User: A phenylalanine in a loop of my target, a DUF1543 domain-containing protein, is surrounded by side chains from a 94-residue minibinder. How do the two proteins meet?

Target: MLKLYNVHCGFYDKTVTGGLFEGHTNILVVADSFADAKNKIKGKSEFKRLKMHIDGIQEIDTVDGYAISLKEQPALANTTVLKRQKYGSTKAETLTFKD

Starting binder: GSSFYLEVVGEAEIKSKKLRRAYERFIRLMREKEEKGEADLPFSPELIEAHREFRDALREEKRRAKEEGDEDLARLRVRISFYIGDVLYTRRLD

Predicted structure:
């Protein structure tokens, strides 16, 4: 039975930050178990290229009283659409200096 | 909104003018990158240099604080986080 998994990955990308900062990203995969999800994510070319590591895996079953169900759409087999609204914060903490 | 932020744990008043200048330069360059609509671009060499100078100055001041018994500064923890695209980048600076 196929389920939705959220795989939290970490990596360092020299081309973006000079390799100074650890990058974190979430990759969604459809799999029939935690082990299957892990194997599928490790097989992805970007996971290999960036030498990512897995920080955690979550099976997503229900959210806020809604059950999650999967509907196969073969025409979208190579498409992952992720929309994100970035949250900006103007209240970031600061260092305090003595005048 | 801002695409980056510091997380600061602890309360210390920092006397170092060198650290203040390095911090202010790094924050200014991060802000300018965002304001120019370049938040999704890689760090420029100048921004990489500014980051390194800030981190090194902070770590130097923490080492001095430990040697001199300035517990508030010695215990200060600083982390920066930011997005480039959908990737969250983070680093402990202290």
């Amino acid at each position: 039975m196929l389920k939705l998994y959220n795989v939290h990955c970490g990596f360092y990308d020299k081309t973006v930050t000079g390799g100074l900062f650890e990058g974190h990203t979430n990759i969604l995969v459809v799999a029939d178990s935690f082990a299957d999800a892990k194997n599928k994510i490790k097989g992805k070319s970007e996971f290999k290229r960036l030498k990512m590591h897995i920080d955690g895996i979550q099976e997503i079953d229900t959210v806020d009283g809604y059950a999650i169900s999967l509907k196969e759409q073969p025409a979208l087999a190579n498409t992952t659409v992720l929309k994100r609204q970035k949250y900006g914060s103007t209240k970031a903490e600061t260092l305090t200096f003595k005048d | 909104g801002s695409s980056f932020y510091l997380e600061v744990v602890g309360e210390a008043e920092i006397k170092s003018k060198k650290l203040r200048r390095a911090y202010e330069r790094f924050i200014r360059l991060m802000r300018e990158k965002e304001e120019k609509g370049e938040a999704d671009l890689p760090f420029s060499p100048e921004l990489i240099e500014a980051h390194r100078e800030f981190r090194d100055a902070l770590r130097e001041e923490k080492r001095r604080a430990k040697e001199e018994g300035d517990e508030d500064l010695a215990r200060l923890r600083v982390r920066i986080s930011f997005y480039i695209g959908d990737v969250l980048y983070t680093r402990r600076l202290d």

Expert: That residue is target F21, which forms a largely nonpolar patch with V16, T17 and L20. Next to it, the binder's third strand pairs with target E22 and H24. The binder also holds the target's tail around L95 and F97, and makes salt bridges to target R84 and K86. All structures and effects on binding here are computed, not measured, and reflect a structure prediction model's assessment of the interface.

User: What happens with F to L at position 54 of the binder, together with F to M at position 82?

Expert: Binder F54, in the second helix, rests against target L95, while F82, in the second strand, meets target T17 and F21. The pair is predicted to impair binding, and the mutant cannot be placed reliably on the target. Losing two rings may loosen the packing, but neither substitution can be blamed alone.

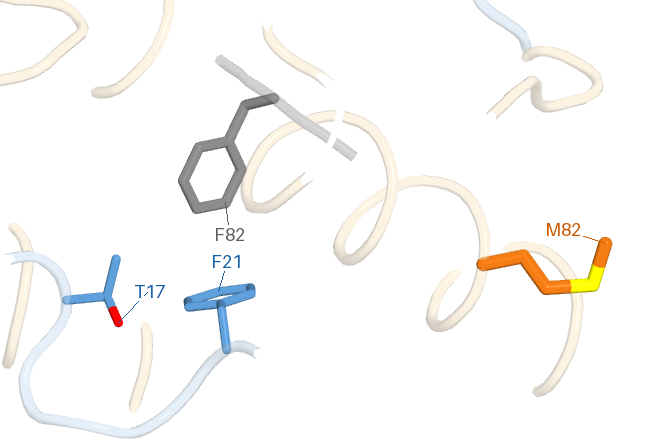
F to M at position 82, overlaid on the earlier pose near target T17 and F21, with the old side chain gray, the new one orange and target residues blue. Here and below, any dashes link polar atoms that lie close in one sampled model; only those that persist from model to model count as bonds in the text.

User: And L to Q at position 88?

Expert: Binder L88, in the third strand, shares a backbone hydrogen bond with target H24. Computed binding stays about level. Glutamine keeps that bond, probably because it needs no particular side chain. The starting binder remains the best design so far.

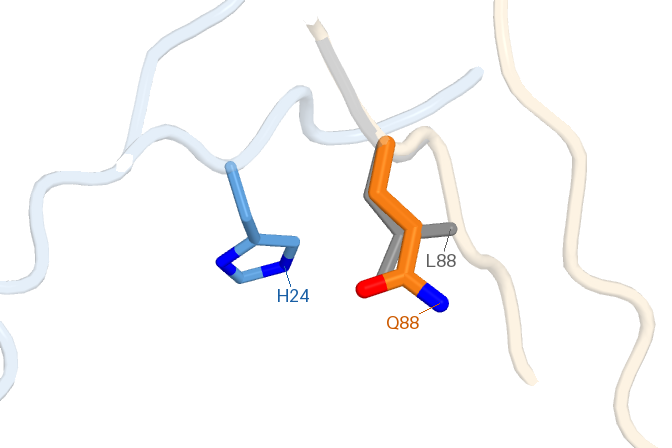
L to Q at position 88, beside target H24.

User: What about D to N at position 40 with F to R at position 43?

Expert: Both lie in a binder loop. D40 forms a salt bridge with target K86, and F43 touches target T17 and F21 while bonding to the backbone of V16. The modelled interface deteriorates, leaving no dependable pose. Removing an acid near a lysine and bringing charge to a nonpolar patch could each contribute.

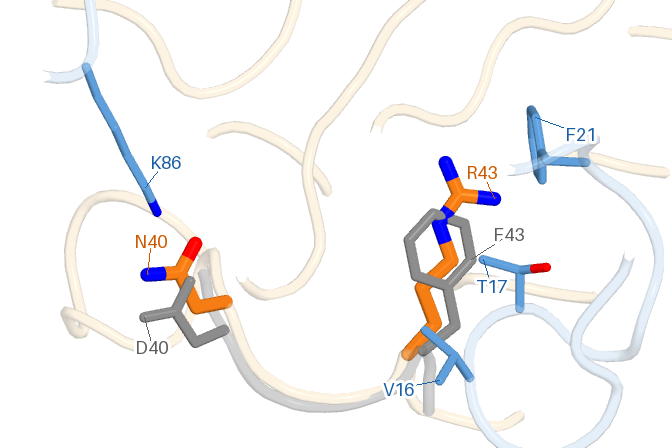
D to N at position 40 and F to R at position 43, overlaid on the earlier pose with target V16, T17, F21 and K86.

User: How does V to T at position 87 fare?

Expert: Binder V87, in the third strand, sits against target F11 and G23. Predicted binding is essentially unchanged. Threonine keeps both contacts, presumably because its branched shape resembles valine's. The substitution is not carried forward.

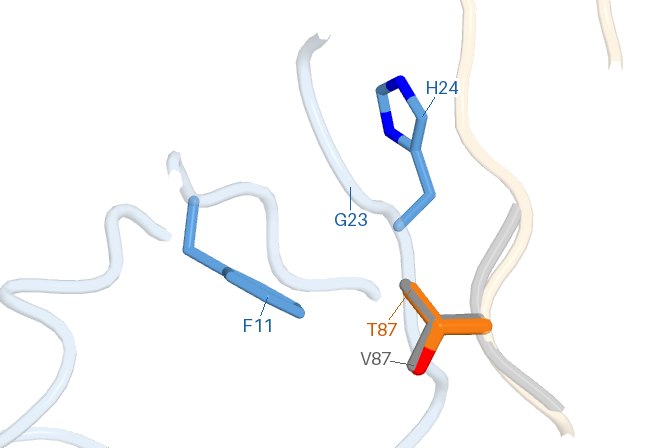
V to T at position 87, with target F11, G23 and H24.

User: What does A to D at position 12 do?

Expert: Binder A12, in a loop, only grazes target T96. Computed binding goes down, and the mutant's placement is uncertain. So slight a contact explains little, though a charge may be awkward near the tail's hydrophobic residues.

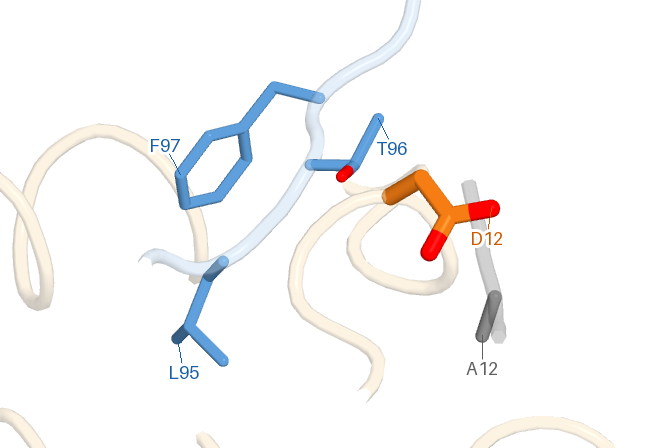
A to D at position 12, overlaid on the earlier pose beside target L95, T96 and F97.

User: And S to T at position 2?

Expert: Binder S2, in the opening loop, makes a backbone hydrogen bond with target S89. The modelled interface holds about steady. Threonine loses that bond and just brushes target K86. Elsewhere, binder P42 moves from target V16 to T15, binder I84 leaves target V16, and binder R91 stops packing against target L20. These rearrangements appear tolerable, but serine stays.

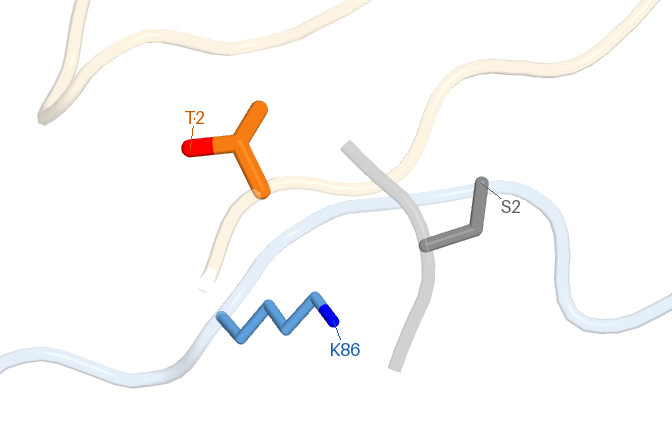
S to T at position 2 near target K86, with the old binder overlaid on the new pose.

User: What about F to H at position 82?

Expert: Binder F82 lies against target T17 and F21. This mutant is predicted to bind about as well, and is not adopted. Histidine makes no lasting target contact, and binder R91 again loses its packing against target L20. The F82 contacts therefore seem dispensable, which casts suspicion on position 54 in the earlier pair, although methionine may behave differently from histidine.

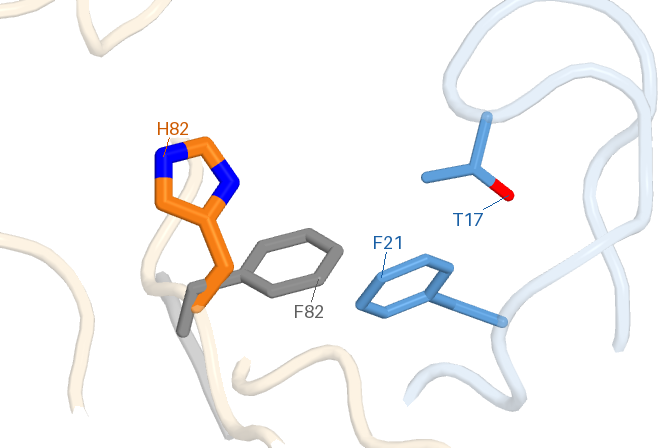
F to H at position 82, with target T17 and F21.

User: What comes of Y to E at position 89?

Expert: From the third strand, binder Y89 covers target V16, T17, F21 and G23. The substitution is predicted to impair binding. No trustworthy pose emerges, but a flexible, charged glutamate is probably a poor replacement for a broad ring on this mostly nonpolar surface.

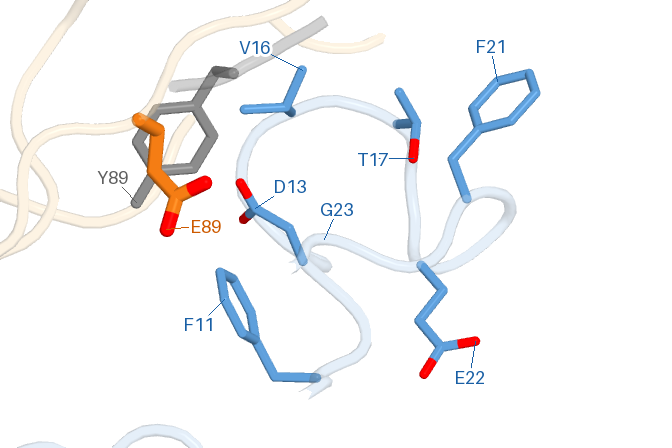
Y to E at position 89, among target residues including V16, T17, F21 and G23.

User: How about K to D at position 15 with Y to P at position 83?

Expert: Binder K15, in a loop, touches target K98, putting two positive charges close together. Binder Y83, in the second strand, has no consistent target contact. The modelled interface improves, making this the best design so far. D15 still touches target K98, and P83 has no steady partner either. New contacts join binder E13 to target K98, binder L19 to target F97, and binder V87 to target H24. Relief of charge repulsion is a plausible reason, but the proline's share cannot be separated.

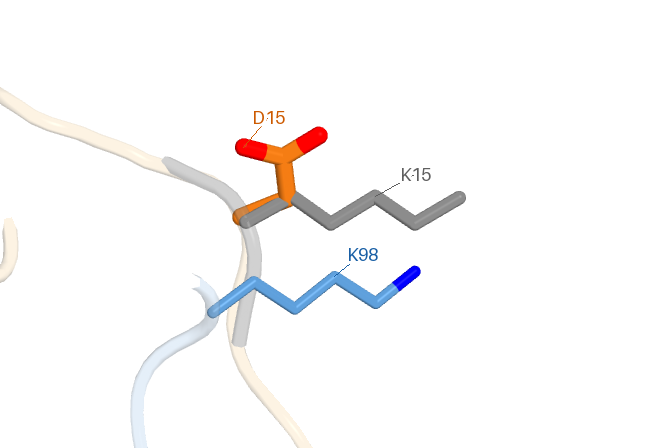
K to D at position 15, beside target K98.

User: And H to F at position 51?

Expert: Binder H51, in the second helix, leans on target L20 and F21. Computed binding goes up, and the substitution is kept. Phenylalanine touches the same pair, and binder R20 gains a hydrogen bond to the backbone of target K98. A wholly nonpolar ring likely suits leucine and phenylalanine better than histidine, whose nitrogens favor polar partners.

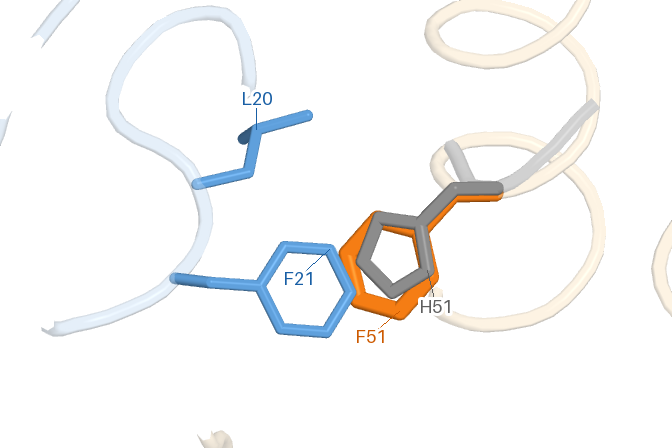
H to F at position 51, with target L20 and F21.

User: What happens with L to W at position 19?

Expert: In the best design so far, L19 in the first helix touches target F97. The modelled interface deteriorates sharply. Tryptophan meets target L95 instead, and binder V8 and Y23 lose their hydrogen bonds to target E93 and L95, respectively, although binder T90 gains contact with target H24. The bulky ring probably disturbs how the tail lies on the binder.

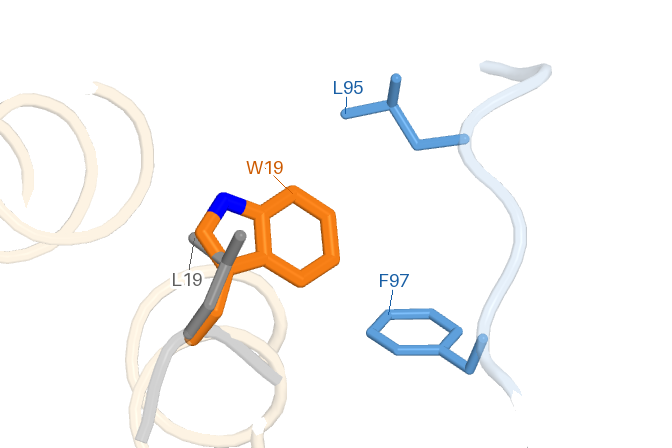
L to W at position 19, with target L95 and F97.

User: What about R to W at position 91?

Expert: Binder R91, in the third strand, donates a hydrogen bond to the backbone of target L20 and lies against F21. Computed binding goes down steeply, with no reliable placement for the mutant. Tryptophan presumably cannot reproduce arginine's combination of a long, flexible stem and a hydrogen-bonding tip.

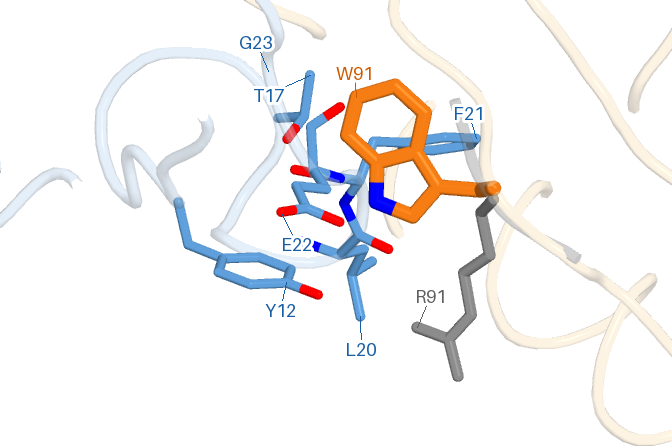
R to W at position 91, overlaid on the earlier pose near target residues including L20, F21 and E22.

User: And D to E at position 86?

Expert: Binder D86, in the loop before the third strand, contacts target R84 and forms a salt bridge with it. The substitution is predicted to impair binding. Glutamate keeps both interactions, so the contacts do not explain the result. Its extra length may fit less comfortably.

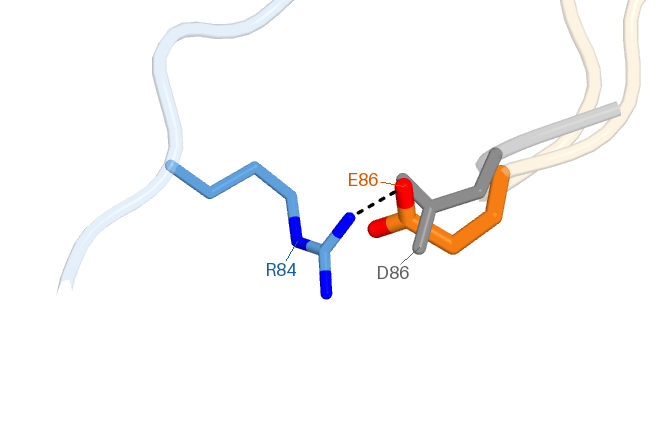
D to E at position 86, beside target R84.

User: What does L to Q at position 88 do in the best design so far?

Expert: Binder L88 still pairs with the backbone of target H24. This time the modelled interface improves, and glutamine is carried forward. The backbone bond persists, while binder L19 loses contact with target F97. Neither accounts for the gain, but the differing outcomes suggest that a substitution's effect can depend on the rest of the binder.

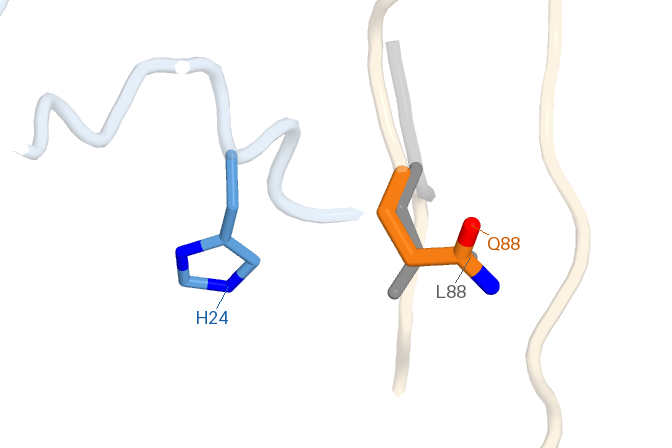
L to Q at position 88, next to target H24.

User: How does D to T at position 86 fare?

Expert: Binder D86 still has its salt bridge to target R84. The substitution is predicted to impair binding severely. Threonine loses the arginine contact and makes a backbone hydrogen bond to target T25, while binder L19 regains target F97. These additions apparently cannot replace the link to target R84.

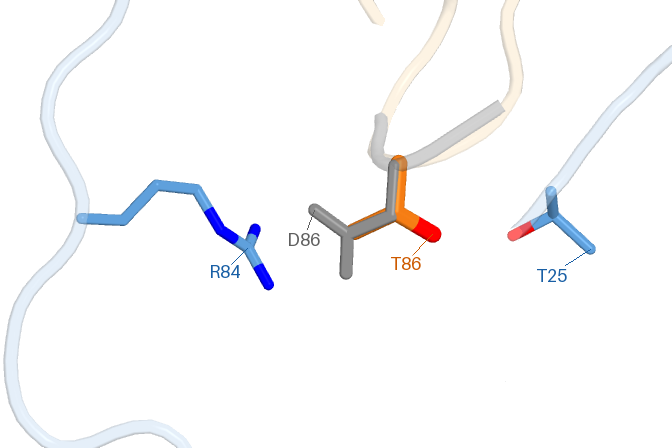
D to T at position 86, with target T25 and R84.

User: And D to N at position 86?

Expert: This replaces the same aspartate facing target R84. Computed binding barely moves, and aspartate stays. Asparagine hydrogen-bonds to target R84 and adds a backbone bond to target T25. Taken together, the mutants here suggest that a polar link to the arginine, from a side chain of aspartate's length, matters more than charge.

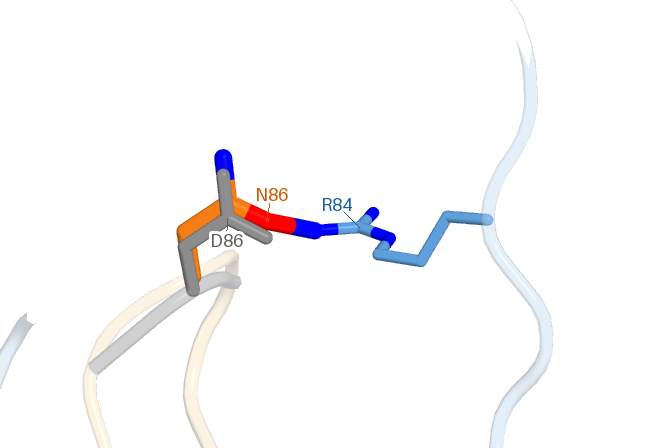
D to N at position 86, beside target R84.

User: What about R to V at position 91?

Expert: Binder R91 reaches the backbone of target L20 and rests on F21. The modelled interface deteriorates greatly. Valine still touches target F21, but the hydrogen bond is gone and the binder shifts. Binder S2 and Y5 lose target S89, and binder L6 loses its backbone bond to target E93. Meanwhile, binder V8 gains packing and a backbone bond with target A92, and binder L19 meets target F97. As with tryptophan, the likely cost is losing arginine's reach to the target backbone.

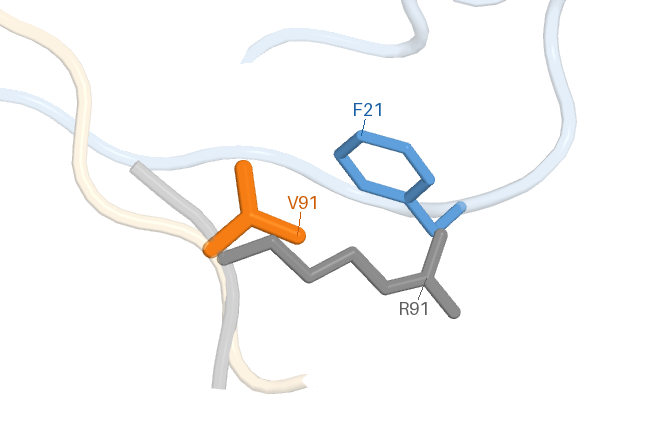
R to V at position 91 near target F21, with the old binder overlaid on the new pose.

User: Which design is best overall, and what does this target want from a binder?

Expert: The best design combines K to D at position 15, H to F at position 51, Y to P at position 83 and L to Q at position 88. Its predicted binding is far better than the starting binder's, and its interface is modelled with confidence.

Final binder: GSSFYLEVVGEAEIDSKKLRRAYERFIRLMREKEEKGEADLPFSPELIEAFREFRDALREEKRRAKEEGDEDLARLRVRISFPIGDVQYTRRLD

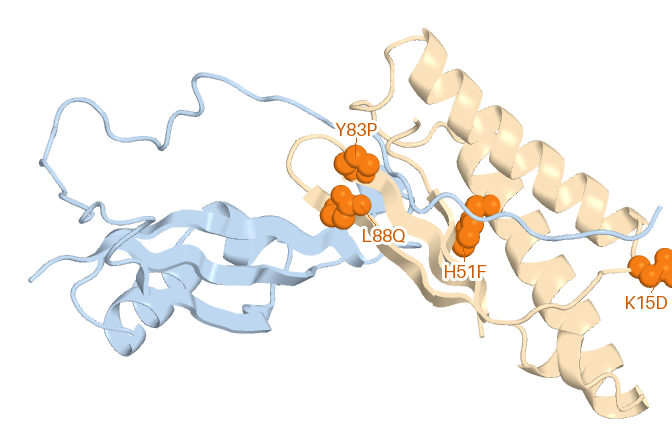
The final complex, with the target pale blue, the binder pale orange and side chains that differ from the start as orange spheres.

The predictions favor aromatic cover for the patch around target F21, from binder F51, Y89 and probably F43, which changes only as part of a pair. They favor arginine at binder position 91, bonding to the backbone of target L20, and aspartate or asparagine at position 86, facing target R84. The binder's third strand pairs with the target backbone, with glutamine preferred at position 88 once the other kept substitutions are present. Position 87 tolerates threonine, and position 82 tolerates histidine.

Along the target's tail, the modelled interface holds L95 and F97 with binder V8, I14, Y23 and F54, among others. An acid at binder position 15 seems preferable to lysine beside target K98, though that evidence comes coupled with proline at position 83. The predictions argue against acids at binder positions 12 and 89, tryptophan at 19, glutamate or threonine at 86, and tryptophan or valine at 91.